User: The target is a bacterial plasmid stabilization system protein: MNATLVLLPEAKKDVEHAYRWYEEQSLGLGMEFLRCLEVILTSIQHTPTIYPTVQGTCRRAILRRFPYAVFFEIEQERNSCTVYSVFHCAQDPDKWQERLT

The starting nanobody is: DVQLVESGGGLVQPGGSLRLSCAASGFTESTRSLGWFRQAPGKEREFIGAINLLVDLPYYEVSEKGRFTISRDNSKNTLYLQMNSLRPEDTAVYYCAAIDVSLGGGESYYWGQGTLVTVSS

Here is the predicted structure of the unmutated complex.
């Protein structure tokens, strides 16, 4: 599938806030975050159904090197995926700590 | 087809400013960013920065010292590079690029022809 990605305004703000926060921690870390996010967004665009639903039709994709998740929904009639949010994974620090190593 | 045409290069004195433009069209669904690179004589092409097309967020190479600003217009057909406080070491051919991201994270580039910027007294 080569779906169109649609980010809601709130999701765009989530990404900007995360980027700025990582740049404040270490110069260049925000760019690394964006690169990891782009990999996940590209995967969502091509094979969105590999990501599990977590509530209703909302699906979750977790970034490999950063403790963030992308929450999205497939809109089959428009061949698109809508991204609702890009949130910090607060509930499983062991999982995201392992991906940081 | 991806098409990228740079303009705005020229001769400028040290300390001066210059704004480059890139007319860009024909992107794929995998195109994630529009960016600027430069290549000084005898050097490798180096990344300056880019704008993420999904979130309209500019990002820059780590060594960038804040003299350059990347933006694009509301039509999203033109990318800009504002260069301030120019120095002789900024002399290079400046390239606009479309950056595609594949599955697995590989990057592919589409390049413009380049525009020459010369910083000299």
């Amino acid at each position: 599938m080569n779906a169109t990605l649609v980010l809601l305004p709130e999701a765009k703000k989530d990404v900007e806030h995360a980027y700025r926060w990582y740049e404040e921690q270490s110069l260049g870390l925000g760019m690394e975050f964006l690169r990891c996010l782009e990999v996940i967004l590209t995967s969502i665009q091509h094979t969105p159904t590999i990501y599990p639903t977590v509530q209703g039709t909302c699906r979750r994709a977790i970034l490999r090197r950063f403790p963030y998740a992308v929450f999205f929904e497939i809109e089959q009639e428009r061949n698109s995926c809508t991204v609702y949010s890009v949130f910090h994974c607060a509930q499983d620090p062991d999982k995201w700590q392992e991906r940081l190593t | 087809d991806v098409q990228l045409v740079e303009s705005g290069g020229g001769l400028v004195q040290p300390g001066g400013s210059l704004r480059l433009s890139c007319a860009a069209s024909g992107f794929t669904e995998s195109t994630r960013s529009l960016g600027w690179f430069r290549q000084a004589p005898g050097k490798e092409r180096e990344f300056i920065g880019a704008i993420n097309l999904l979130v309209d967020l500019p990002y820059y190479e780590v060594s960038e010292k804040g003299r350059f600003t990347i933006s694009r217009d509301n039509s999203k057909n033109t990318l800009y590079l504002q260069m301030n406080s120019l120095r002789p070491e900024d002399t290079a051919v400046y390239y606009c690029a479309a950056i595609d991201v594949s599955l697995g994270g590989g990057e592919s580039y589409y390049w413009g022809q380049g525009t020459l910027v010369t910083v000299s007294s």

How does it sit on the target?

Reply: It lies across a mostly helical surface. These structures are modeled, so read every effect on binding as a prediction rather than a measurement. Numbering is sequential along each chain, without an antibody scheme.

CDR2 supplies a hydrophobic strip: L54 meets target L5 and L7, V55 meets target K12 and V15, and L57 and Y59 gather around target Y19 and L34. In CDR1, R32 forms a salt bridge with target E38 and hydrogen bonds to target T42 and Q45. In CDR3, L103 rests against target T42 and H46, while E107 pairs with target R35.

User: What does R32Q do in the binder?

Reply: It ranks lower than the start. Glutamine still touches target E38 and hydrogen bonds to target T42, but the salt bridge and the bond to target Q45 disappear. A new hydrogen bond from binder S33 to target E38 apparently cannot make up for them.

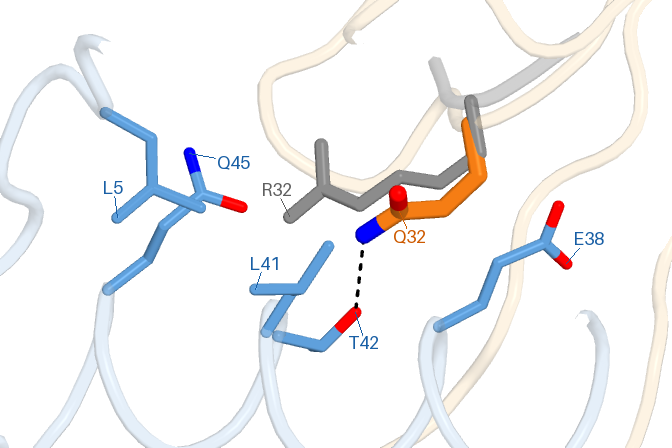
R32Q near target E38, T42 and Q45, with the old side chain gray, the new one orange and target residues blue. Here and below, any dashes link polar atoms that lie close in one sampled model; the text counts only contacts that most of the models share.

User: And R32H?

Reply: Predicted binding is weaker than for the start. Histidine lies against target E38 without arginine's polar bonds, probably because it is shorter and mostly uncharged. Binder F47 gains contact with target M31, but the start remains the current lead.

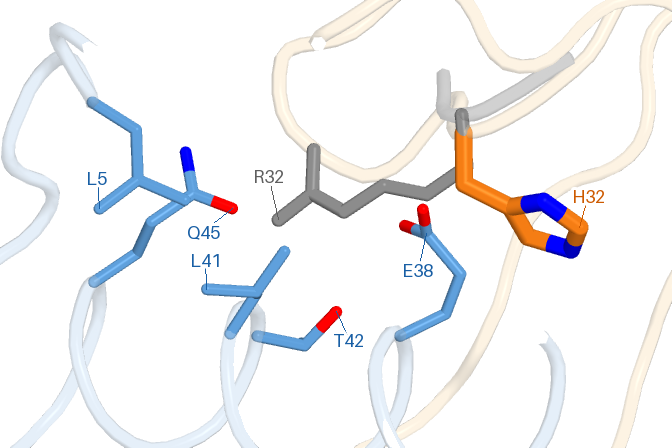
R32H with target E38, T42 and Q45.

User: What about E29P, also in CDR1?

Reply: The ranking is essentially unchanged, so E29 stays. Its backbone hydrogen bonds to target Q45, whereas proline only grazes target N2 and Q45. That bond seems to contribute little.

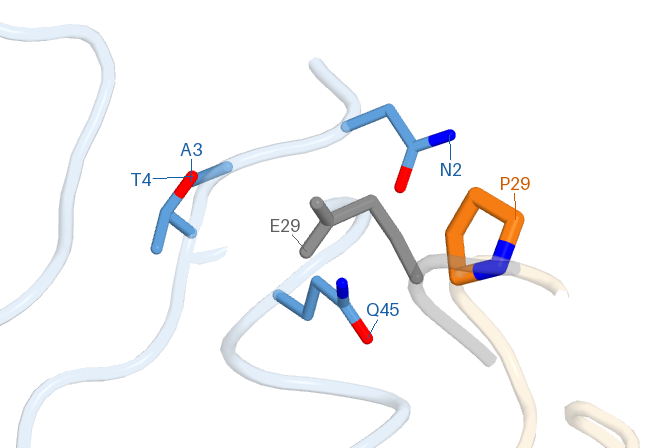
E29P with target N2, A3, T4 and Q45.

User: How does N52E in CDR2 fare?

Reply: It comes out about level with the current lead and is not kept. Asparagine's hydrogen bond to target E38 gives way to contact between two acidic side chains. The added packing may offset the expected repulsion.

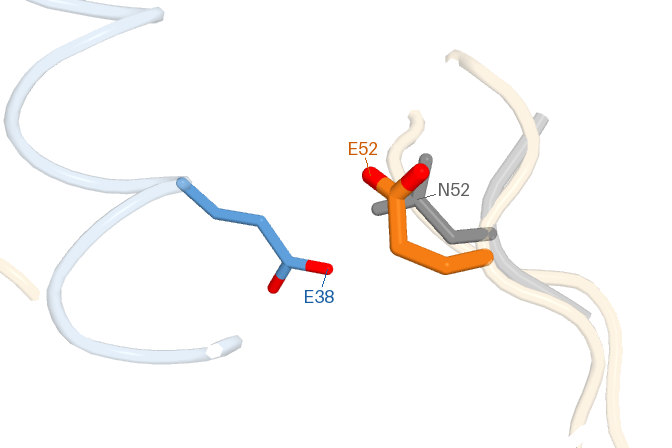
N52E beside target E38.

User: What happens with P58T?

Reply: This design ranks higher and becomes the current lead. Both proline and threonine at this CDR2 position only brush target Y19. Elsewhere, binder R32 loses its hydrogen bond to target T42, and binder V55 loses contact with target K12. The contacts do not explain the gain, though removing proline's backbone constraint might let the loop settle differently.

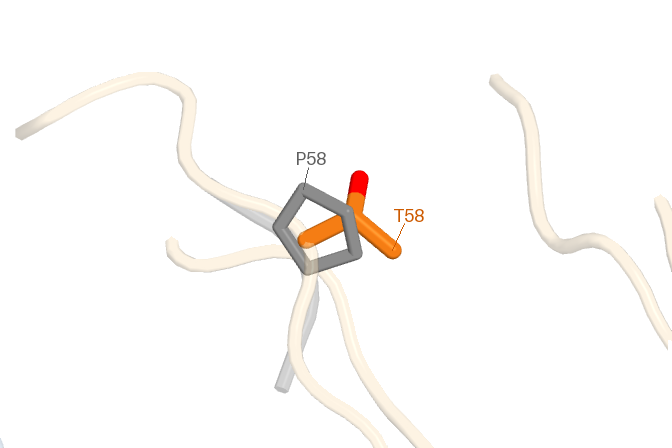
P58T, with no target residue close enough to be drawn.

User: With T58 in place, what does L103V do?

Reply: It is inferior by the score. Valine still meets target T42 and H46 from CDR3, although its shorter side chain may fill the space less well. Among other shifts, binder R32 trades its salt bridge with target E38 for a hydrogen bond to target T42, and binder E29 touches target N2 instead of hydrogen bonding to it. The cost could therefore be partly indirect.

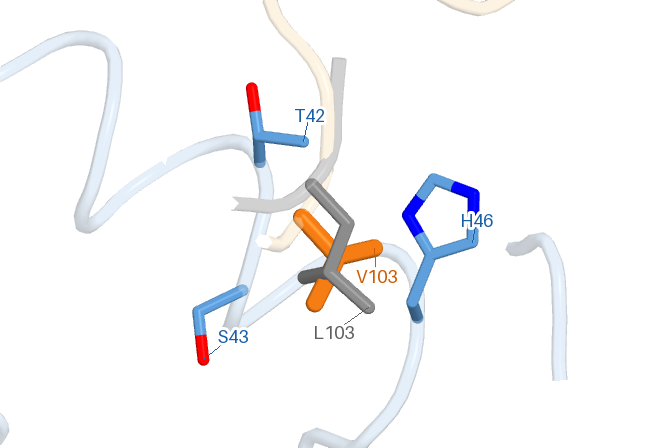
L103V with target T42, S43 and H46.

User: What does R32Q do on the P58T background?

Reply: Here predicted binding is about the same, and R32 stays. Glutamine gives up the salt bridge with target E38 and the bond to target Q45, but hydrogen bonds to target T42 and the backbone of target E38. Those bonds may compensate. Changes elsewhere are mixed: binder V101 gains contact with target E38, binder E107 comes near that same negative charge, and binder L54 loses target L5.

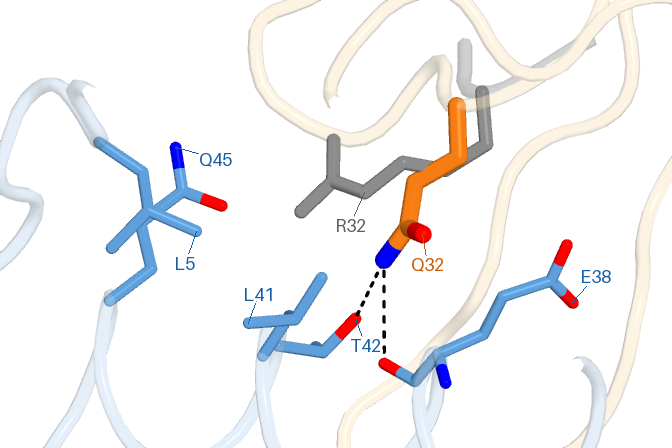
R32Q on the P58T background, with target E38, T42 and Q45.

User: How about L54I in CDR2?

Reply: It ranks below the current lead. Leucine reaches both L5 and L7 on the target's strand, while isoleucine keeps only L7. Branching nearer the backbone may suit this patch less well, despite the equal size. Binder R32 also loses its salt bridge with target E38, and binder E107 approaches that acid, which could add to the cost.

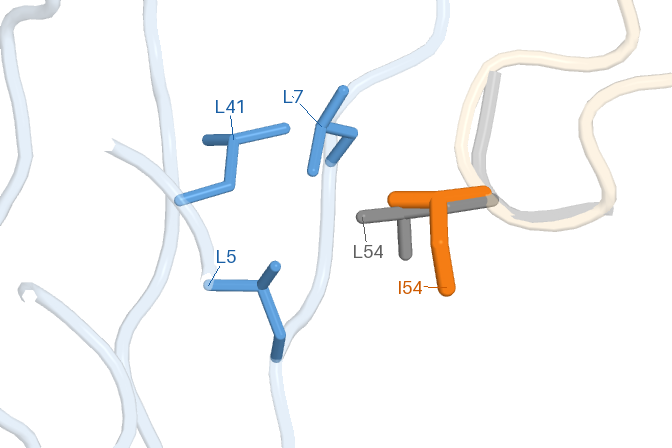
L54I with target L5, L7 and L41.

User: And L57V?

Reply: Predicted binding is far weaker. In CDR2, leucine nestles against target E16, Y19 and L34. Valine instead meets target K12, V15 and E16, and the nanobody shifts, losing hydrogen bonds to target N2 and Q45 and contact with target L5. Leucine's reach toward target Y19 and L34 seems to hold the wider interface in place.

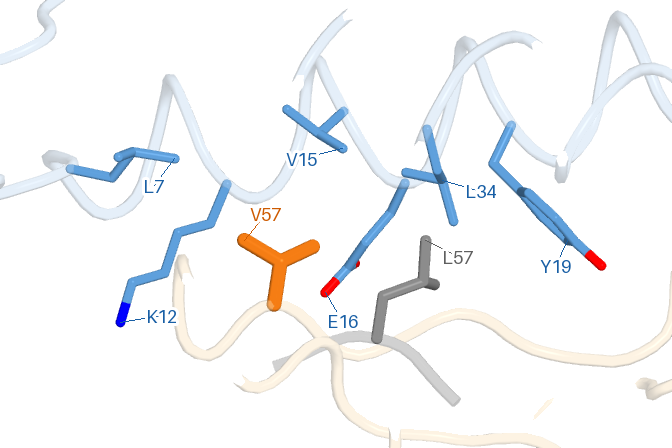
L57V with target K12, V15, E16, Y19 and L34.

User: What does S102N change in CDR3?

Reply: The design roughly ties with the current lead, so S102 stays. Serine and asparagine both merely skim target T42, which suggests a peripheral position. Binder V101 gains contact with target E38 without evident benefit.

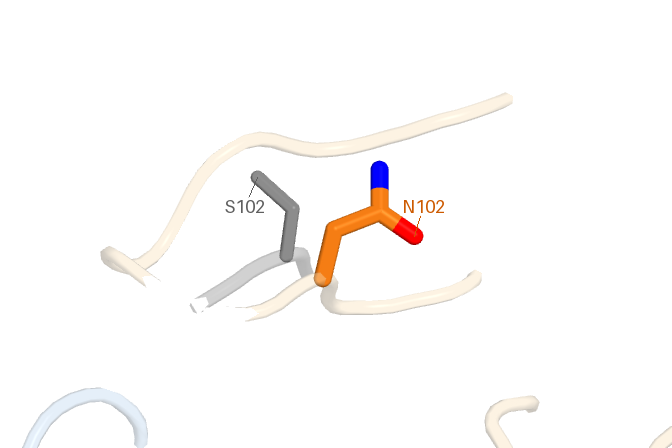
S102N, with no target residue near enough to show.

User: What about D56I?

Reply: It ranks far lower. In the current lead, this CDR2 aspartate forms a salt bridge with target K12, whereas isoleucine finds no lasting partner. Binder R32 also loses its bridge with target E38 while regaining a hydrogen bond to target T42. Exchanging a charge pair for a hydrophobic group with no target surface to cover is the likely problem.

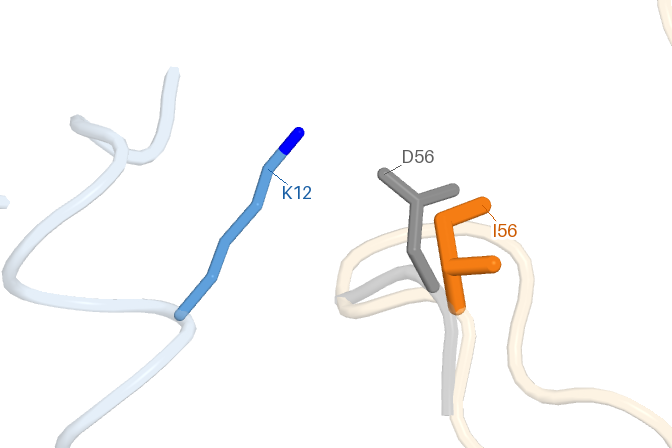
D56I beside target K12.

User: How does G105W compare?

Reply: By the score it is far inferior. This CDR3 glycine lightly touches target V39, and tryptophan makes no consistent target contact. The contacts alone do not explain so large a drop. The loop may need glycine's backbone freedom, or lack room for a bulky ring.

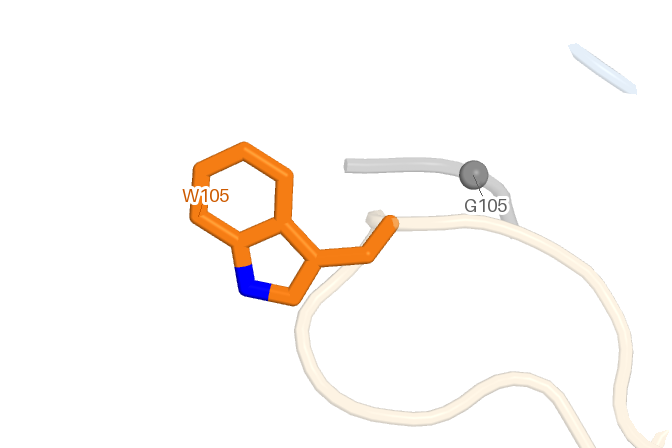
G105W, with the old binder laid onto the new pose and no target residue close enough to be drawn.

User: What is the effect of E107Q?

Reply: Predicted binding hardly changes, and the replacement is not kept. Glutamine stays against target R35 without glutamate's salt bridge. Binder R32 swaps its bridge with target E38 for a bond to target T42, and binder L54 loses target L5. A negative charge at this CDR3 position thus appears dispensable.

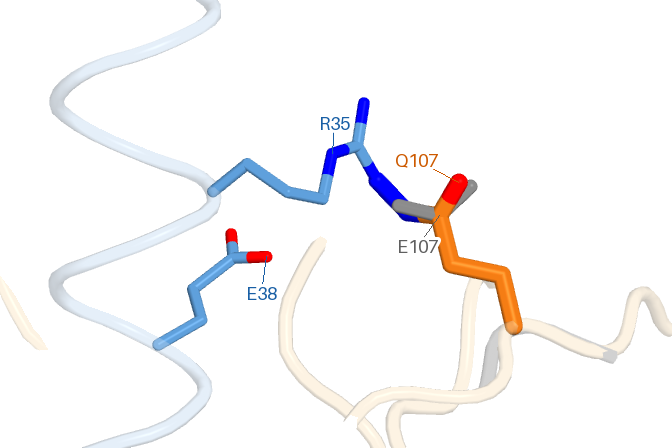
E107Q with target R35 and E38.

User: And L57K?

Reply: This design ranks lower. Lysine retains target Y19 but loses target E16 and L34, forming no salt bridge with that glutamate. The nanobody moves, gaining CDR1 contacts with target T4, T42 and Q45 but losing the bond to target N2, the bridge to target E38 and contact with target L5. Together with valine, this suggests that the site needs both reach and a hydrophobic tip.

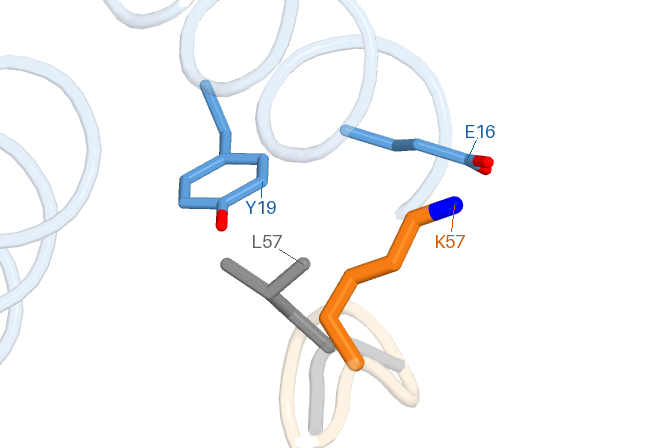
L57K with target E16 and Y19, the old binder laid onto the new pose.

User: What happens with L103R?

Reply: Predicted binding is weaker than for the current lead. Leucine's packing against target T42 and H46 dwindles to a glancing contact with T42. A long, charged side chain seems a poor substitute for compact nonpolar bulk here.

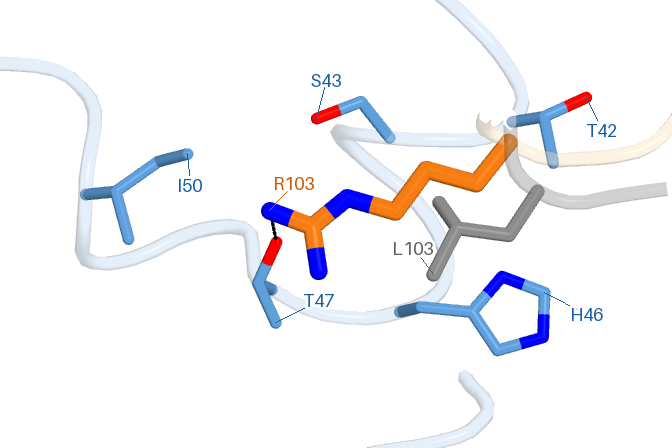
L103R with target T42, S43 and H46.

User: What about E107R?

Reply: It is superior by the score, making P58T+E107R the current lead. Glutamate's bridge with target R35 is gone, but arginine still lies along that residue, despite their like charges, and forms a salt bridge with target E38. Binder R32 gives up its own bridge there and hydrogen bonds to target T42, while binder V101 gains contact with target E38. Engaging this acid from CDR3 apparently outweighs any repulsion.

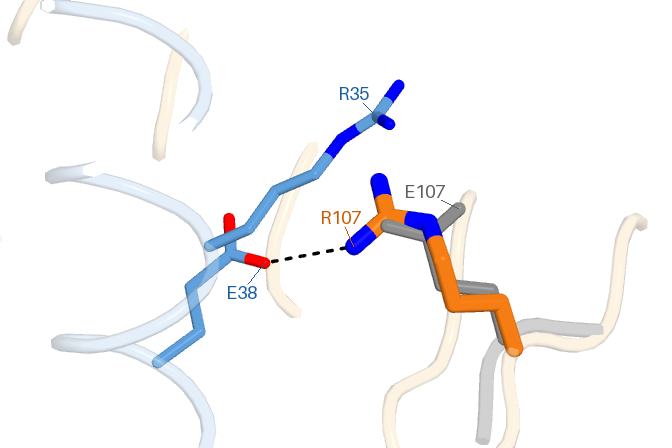
E107R with target R35 and E38.

User: What does R32Q do on P58T+E107R?

Reply: It ranks higher and is carried forward. R32 touches target E38 and hydrogen bonds to target T42 and Q45. Glutamine loses the Q45 bond, keeps the other contacts and adds a hydrogen bond to the backbone of target E38. The backbone of binder V101 also bonds to target T42.

This same replacement ranks lower on the start and level on P58T, and in both it removes a salt bridge. With binder R107 now supplying that bridge, position 32 is plausibly free to favor a neutral hydrogen bonding partner.

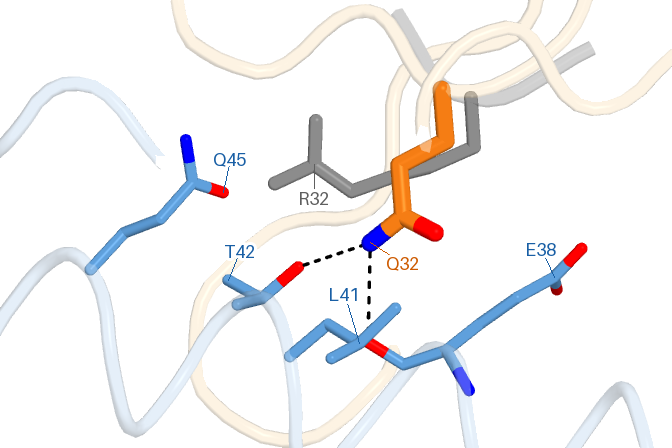
R32Q on the P58T+E107R background, with target E38, L41, T42 and Q45.

User: Which design is best overall?

Reply: R32Q+P58T+E107R ranks far higher than the start, and its interface is predicted with confidence. Its sequence is: DVQLVESGGGLVQPGGSLRLSCAASGFTESTQSLGWFRQAPGKEREFIGAINLLVDLTYYEVSEKGRFTISRDNSKNTLYLQMNSLRPEDTAVYYCAAIDVSLGGGRSYYWGQGTLVTVSS

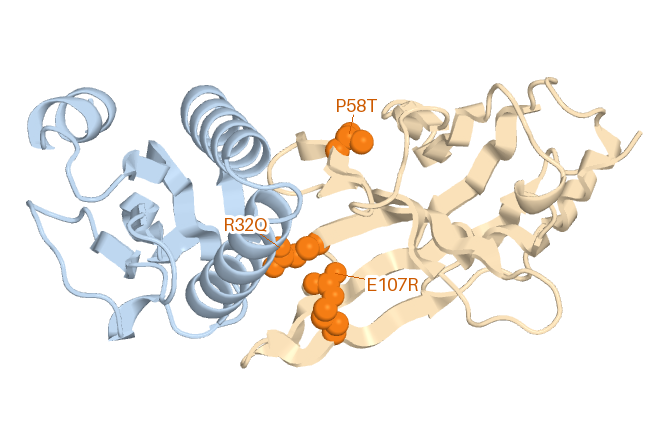
The whole final complex, with the target pale blue, the binder pale orange and side chains that differ from the start as orange spheres.

User: What does this target want from a binder?

Reply: The predictions favor well-fitted leucines: binder L57 against target Y19 and L34, binder L103 beside target H46, and binder L54, which meets target L5 and L7 at first and target L41 in the final design. Binder V55, Y59 and V62 extend the hydrophobic surface, though no replacement tests them.

Around these, they favor an acid at binder 56 for target K12 and arginine at binder 107 for target E38. Once that arginine is present, glutamine is preferred at binder 32, bonding to target T42 and the backbone of target E38. Threonine is favored over proline at binder 58, for unclear reasons.

On the binder, the predictions argue against shortening or charging L57 and L103, moving the branch of L54, making D56 hydrophobic, and putting a bulky ring at G105. They give no reason to remove the charge at 32 until another residue pairs with target E38.